# A nanobody against a CopC domain-containing protein

The target is a CopC domain-containing protein from Thiomonas sp. X19.

Target sequence: MNGTVKSVPTQVAITFTEELNAHFSGIRVENSKGQRVDTGAGHLAANHLLFTVALKPIGPGTYTVLWHALSDDGHKTHGEYRFTVAP

Starting nanobody: EVQLVESGGGLVQAGDSLRLSCTASGRISSTNAMAWFRQAPGKEREFVSVIIWSNGSTDYADSVRGRFSISADSAKNTVYLQMNSLKPEDTAVYYCAVMRLRGVYSFNQIDEYDHWGQGTQVTVSS

The predicted pose of the binder on its target:
Amino acid sequence: MNGTVKSVPTQVAITFTEELNAHFSGIRVENSKGQRVDTGAGHLAANHLLFTVALKPIGPGTYTVLWHALSDDGHKTHGEYRFTVAP
Amino acid sequence: EVQLVESGGGLVQAGDSLRLSCTASGRISSTNAMAWFRQAPGKEREFVSVIIWSNGSTDYADSVRGRFSISADSAKNTVYLQMNSLKPEDTAVYYCAVMRLRGVYSFNQIDEYDHWGQGTQVTVSS
Repeated sequence: MNGTVKSVPTQVAITFTEELNAHFSGIRVENSKGQRVDTGAGHLAANHLLFTVALKPIGPGTYTVLWHALSDDGHKTHGEYRFTVAP
Repeated sequence: EVQLVESGGGLVQAGDSLRLSCTASGRISSTNAMAWFRQAPGKEREFVSVIIWSNGSTDYADSVRGRFSISADSAKNTVYLQMNSLKPEDTAVYYCAVMRLRGVYSFNQIDEYDHWGQGTQVTVSS
């Protein structure tokens, strides 16, 4: 979904290549004003490789997905993605 | 080009179980996800379940969680949907779909999916 999407998403997900520590890993989604639009605590699949967060009702605009992860060997990583909901 | 063929639909009674199959022709990449969606008469197509091909991660719509189970047999390029404790509300055409994963995605959004099967009818009578 990097780039422009036609439909308003109700959740975002990221697949990871290493198992995550649920207590120290997470996803946050912000609107262009920096306001959080995800509903909070995410969901980590049973195999710890798929992390999902639900979104509040959102409208057209550009959103930033901020993620942070702690792997089992203690490495911390982070990154971001952007997507735009078309009017 | 990937083609998807669903099978296993039918008419059953409330409380029954049914297992759907979706077989992919062509190459399925380890970076693919496969999903089931359904569409009841007069309603929009809605997400049911997803499985990540490479690592077996699964997720479900809340309306089916605990009753439906998605699985895959990579040797047969086949995804299954085991549907238990069926209700009349589960009546729909069930569609199999595939997407290529890219960083961040939304597995319950129909726009994310590149290929769709033609669907199989499931009817649950009361």

Every structure and binding outcome described here was computed, and none was measured.

## CDR1 and the core of CDR3

We began with T31N in the binder's CDR1, numbering sequentially along each chain, and predicted binding improved. Neither threonine nor asparagine kept a steady contact with the target, so the contacts did not explain the gain. N31 was carried forward.

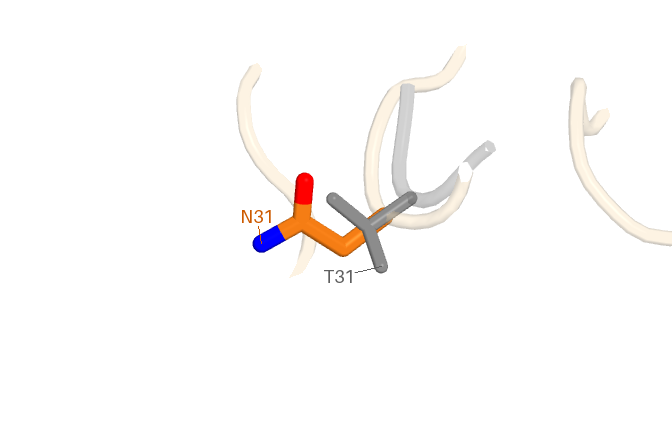
T31N, with no target residue near enough to draw; close-ups show old side chains in gray, new ones in orange and target residues in blue. These views use one predicted model apiece and draw its polar contacts as dashes; a bond that most other predictions lack is treated as absent in the text.

The second step was Y105F in CDR3, and computed binding fell sharply. The tyrosine had paired its backbone with target A13, rested against A13 and I14, and hydrogen-bonded to T15. Phenylalanine lacks the hydroxyl, which may have mattered in these surroundings, but the variant could not be placed reliably. We kept tyrosine.

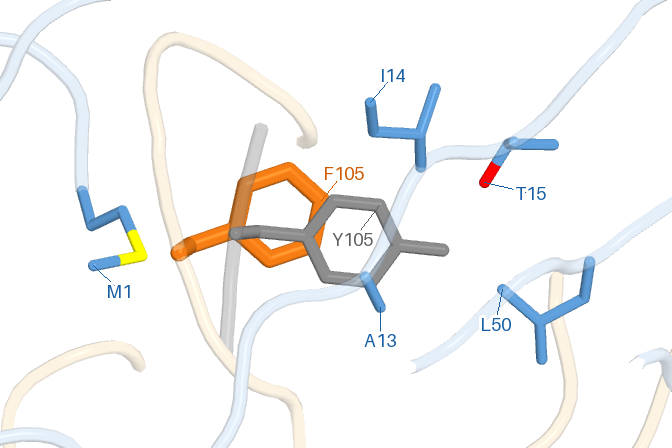
Y105F, overlaid on the earlier pose, beside target A13, I14 and T15.

Next came Y105F again, now with L101F, R102S and N108D, and the modelled interaction got stronger. Binder F101 lay against target T15, which leucine had only grazed. F105 kept the backbone pairing and, in place of the hydrogen bond to T15, made nonpolar contact with T15 and L50. S102 stayed peripheral, as arginine had been, and D108 retained asparagine's contacts with target T10 and Q11.

Binder I52 also reached T15, so perhaps a shared hydrophobic patch had formed around that threonine's methyl group. No single edit could take the credit, and all four entered the best design so far.

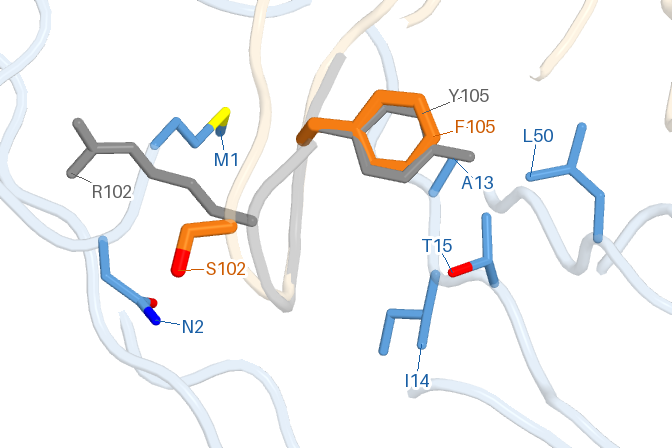
Y105F and R102S, with target M1, N2, A13, I14, T15 and L50.

G103L, also in CDR3, was expected to reduce affinity greatly. The glycine had sat in light contact with target N2, A13, I14 and Y81, and the leucine variant had no dependable pose. There may have been no room for a side chain, or the loop may have needed glycine's backbone freedom. Glycine stayed.

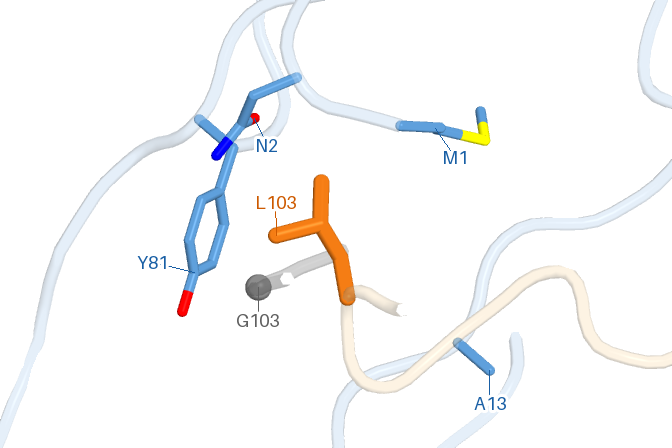
G103L, overlaid on the earlier pose, among target M1, N2, A13 and Y81.

We then combined F101Y, S102N, V104I and F107W, and predicted binding dropped steeply. Binder V104 had nestled among target V12, I14, V65 and Y81, while F107 had covered Q11, A13 and T52. Every replacement was larger, so crowding was plausible, but without a credible complex we could not single one out. All were discarded.

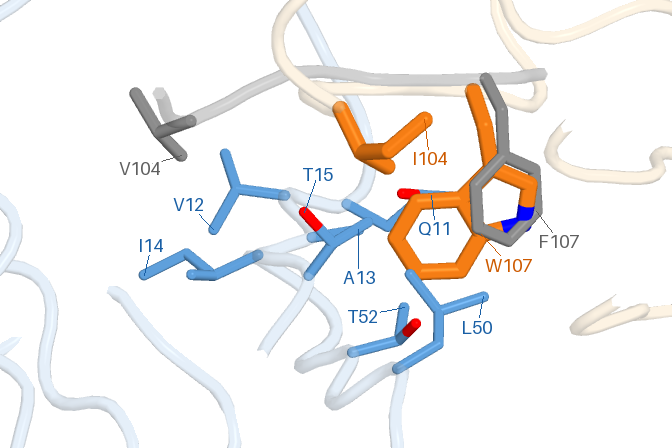
V104I and F107W, overlaid on the earlier pose, along target Q11 to T15, L50 and T52.

## Around the target's N-terminal loop

With S57Y, V104D, D108E and Q109N, the modelled interaction became much weaker, and its geometry was uncertain. Aspartate at binder position 104 would bring a charge into a hydrophobic pocket, which is usually costly. Yet the other edits changed hydrogen-bonding residues: S57 had bonded to target N47, D108 to T10, and Q109 to S7 and T10. Any could have contributed, and we kept none.

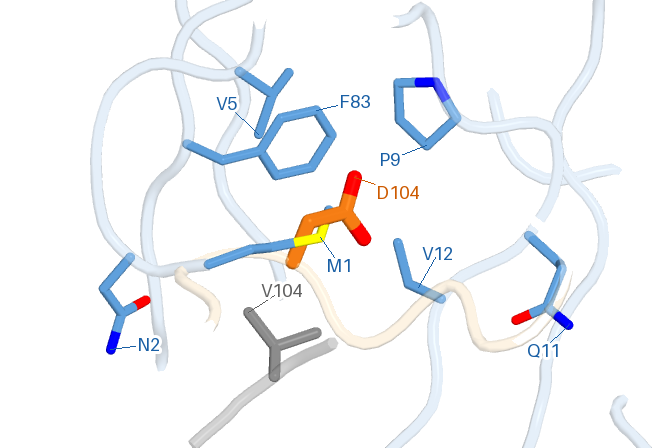
V104D, overlaid on the earlier pose, near target M1, V5, P9, V12 and F83.

The following step brought N31T, F101L, D108N and Q109D, and computed binding went far down. Three edits restored starting residues, including the leucine that had made little contact with target T15. The fourth shortened a glutamine that had lain over target P9 and bonded to S7 and T10, and aspartate might not span that distance. No trustworthy pose emerged to separate these effects, and the set was dropped.

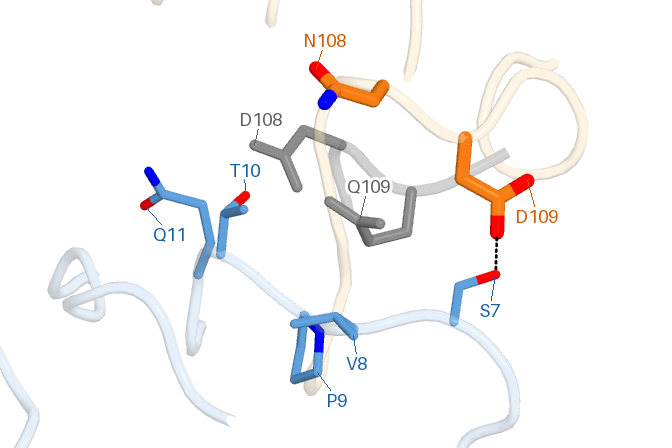
Q109D and D108N beside target S7 through Q11.

## CDR1, CDR2 and their neighbours in CDR3

N32Y left predicted binding essentially unchanged. This CDR1 position had no lasting contact with the target before or after, so the aromatic ring apparently found nothing to cover. We retained asparagine.

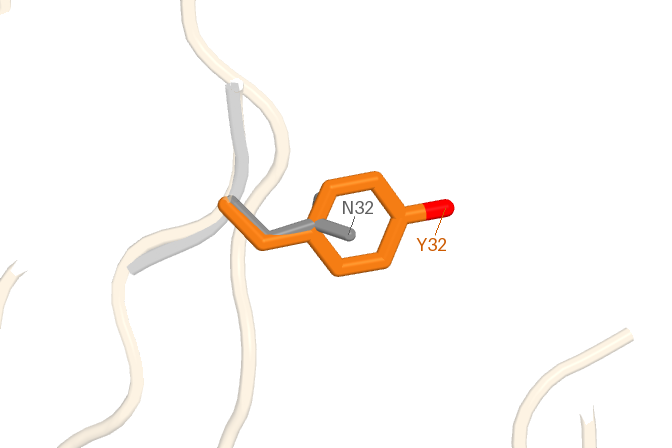
N32Y, with no target residue close enough to draw.

After D59S in CDR2, computed binding stayed about level. Aspartate had only brushed target H43 and T52, and serine lost even that, suggesting those contacts contributed little. D59 remained.

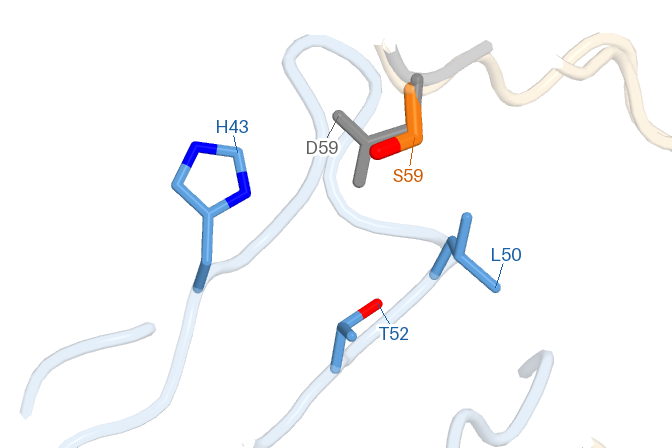
D59S near target H43, L50 and T52.

Together, G56D, S106T, F107M and D111S were expected to reduce affinity substantially. Binder T106 gained contact with target P9 and Q11, including another hydrogen bond to Q11, but lost serine's contact with M1. M107 still touched Q11 and T52 but missed A13, which the phenylalanine ring had covered. S111 formed a hydrogen bond to target S7, and D56, like glycine, merely skimmed N47.

So new hydrogen bonds did not guarantee a better prediction. The lost nonpolar contacts may have counted for more, though the edits were not tried separately. We left them behind.

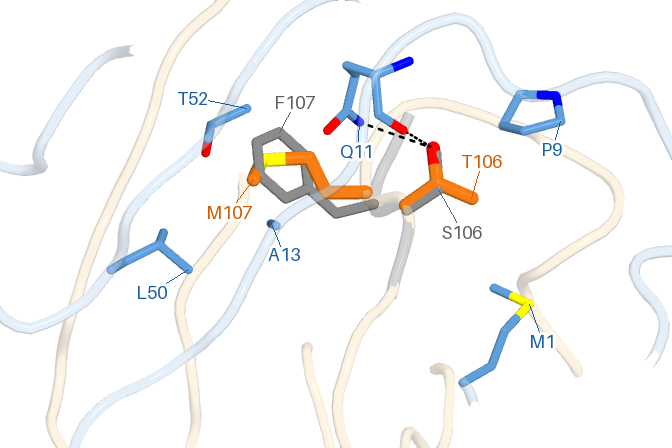
S106T and F107M, with target M1, P9, Q11, A13, L50 and T52.

For S57G alone, predicted binding was reduced. The CDR2 serine had hydrogen-bonded to target N47 and leaned against L50, whereas glycine only grazed these and A45. Binder N55, G56 and D59 picked up hydrogen bonds to target F16, N47 and T52, respectively, but these apparently did not compensate. Serine was kept.

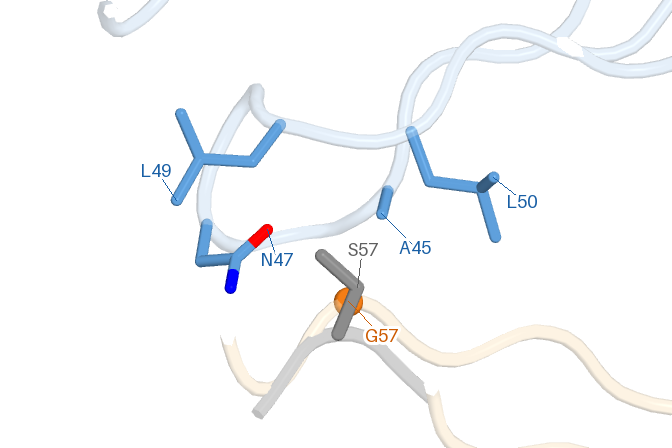
S57G beside target A45, N47, L49 and L50.

## Along the target's A13 strand

D108N, this time by itself, made the modelled interaction stronger. Both CDR3 side chains hydrogen-bonded to target T10 and rested against Q11, so the contacts offered no explanation. A neutral amide may pay less than a carboxylate for shedding water there. This return to the starting residue joined the best design so far, and it suggested that the gain in step three had come from the other edits.

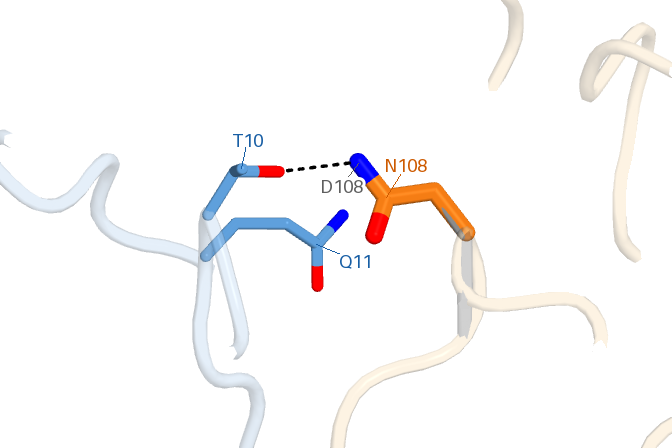
D108N with target T10 and Q11.

Another reversion, F105Y, sent computed binding sharply down. Tyrosine kept the backbone pairing and contact with target A13 but lost phenylalanine's contacts with I14, T15 and L50. Binder I52 also lost L50, while Q109 traded its hydrogen bond to target T10 for one to the V8 backbone.

Recall that the opposite edit had also fared badly in step two. The designs in which we tried these edits differed only at binder positions 101 and 102, so the preferred ring evidently depended on those neighbours. With F101 and S102 present, the hydroxyl may have disturbed the nonpolar patch. F105 stayed.

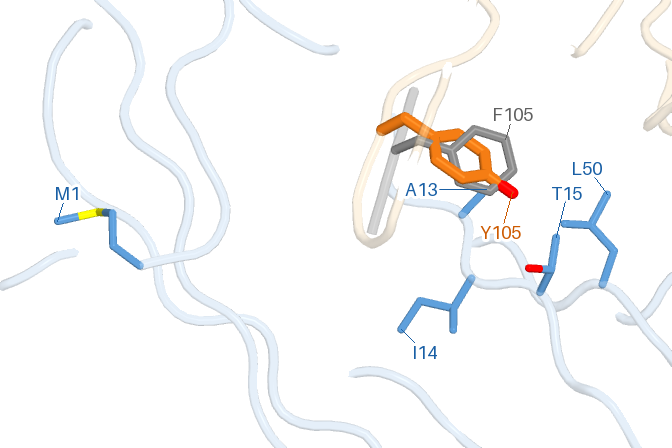
F105Y with target M1, A13, I14, T15 and L50.

We next tried S57N, V104L, F105W and S106A, and predicted binding was greatly reduced. Leucine and tryptophan added bulk where binder V104 and F105 already fitted against the target's strands. Asparagine altered the partner of target N47, and alanine removed the hydroxyl of S106, a residue that had bonded to the Q11 backbone. The variant never settled into a convincing pose, leaving the cause open, and we kept none of the edits.

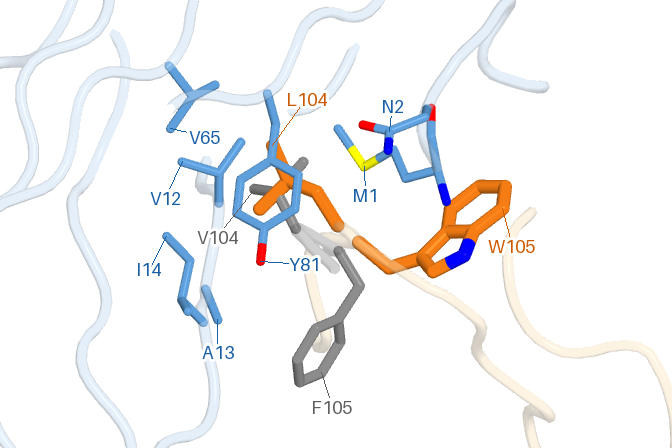
V104L and F105W, overlaid on the earlier pose, near target V12, A13, I14, V65 and Y81.

## Where CDR2 meets CDR3

The combination of I52F, G56I, F105V and F107Y weakened the modelled interaction severely. Binder I52 and F105 had both touched target T15 and L50, and these edits enlarged one while shrinking the other. They also added bulk near target N47 and a hydroxyl to the ring covering A13. With no reliable placement, we could not apportion the loss, and the set was discarded.

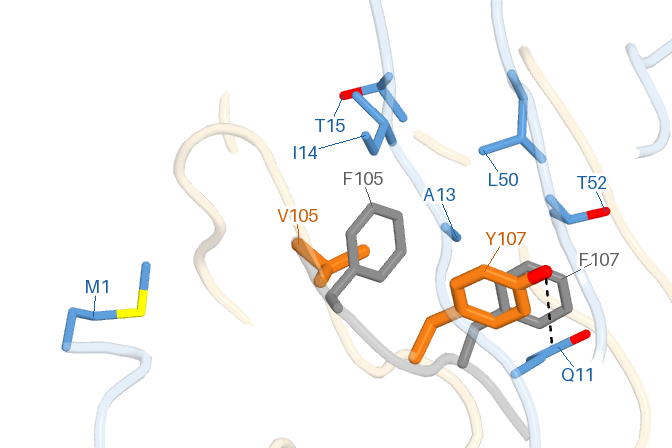
F105V and F107Y, with target Q11, A13, I14, T15, L50 and T52.

D59N made no appreciable difference to computed binding. Asparagine brushed target H43 and T52 just as aspartate had. Taken with the serine result, this suggested that the charge here mattered little, and we kept D59.

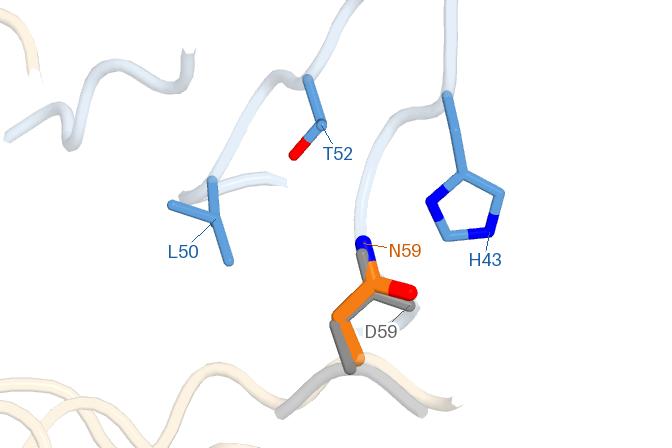
D59N near target H43, L50 and T52.

I52M was expected to lower affinity by a wide margin. Isoleucine had sat against target T15 and L50, while the methionine variant yielded no well-defined complex. Both residues are hydrophobic, so the compact, branched shape may have been what suited this CDR2 position. Isoleucine stayed.

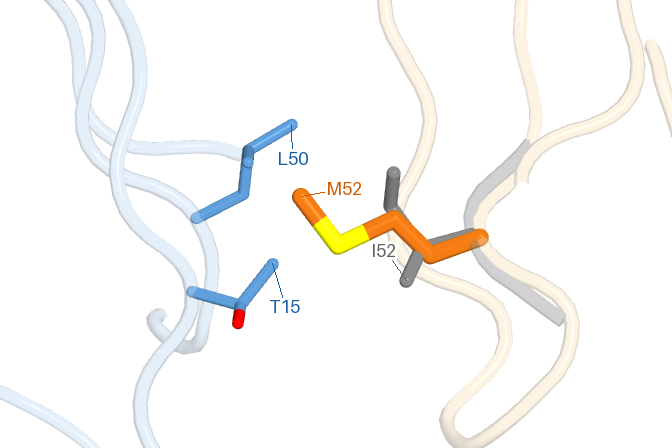
I52M, overlaid on the earlier pose, beside target T15 and L50.

## What the target wants

The best design overall came from step twelve and carried T31N, L101F, R102S and Y105F. Its predicted binding was far better than that of the starting nanobody, and its interface was modelled with confidence.

Final nanobody: EVQLVESGGGLVQAGDSLRLSCTASGRISSNNAMAWFRQAPGKEREFVSVIIWSNGSTDYADSVRGRFSISADSAKNTVYLQMNSLKPEDTAVYYCAVMRFSGVFSFNQIDEYDHWGQGTQVTVSS

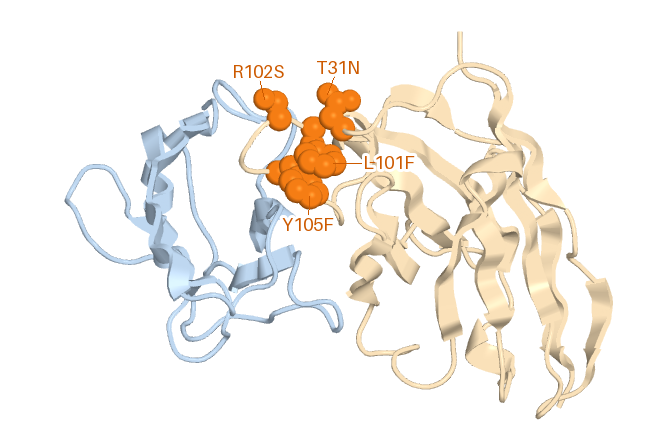
The final complex, with the target in pale blue, the binder in pale orange and side chains that differ from the start as orange spheres.

The predictions favored a CDR3 that paired its backbone with target A13 and covered the surrounding strands with well-fitted nonpolar side chains. Binder V104 sat among target V12, I14, V65 and Y81, and F107 lay over Q11, A13 and T52, although neither was edited alone. Around target T15 and L50, the preferred arrangement was a branched I52 with aromatic F101 and F105. Phenylalanine at 105 was favored only in the company of F101 and S102.

At the edges, the models favored polar residues: binder S57 against target N47, S106 against the Q11 backbone, a neutral N108 against T10, and Q109 reaching S7 and T10. In the final model, binder N55 also bonded to target N47 and L49, E112 bonded to the K6 backbone, and D114 formed a salt bridge with K6. N31 helped without a steady contact, while positions 32 and 59 tolerated the edits tried.

The predictions argued against leucine in place of G103, methionine at 52, glycine at 57, aspartate at 108, and tyrosine at 105 once F101 and S102 were present. More tentatively, because those edits came in groups, they disfavored extra bulk or charge at 104 and replacing the phenylalanine at 107.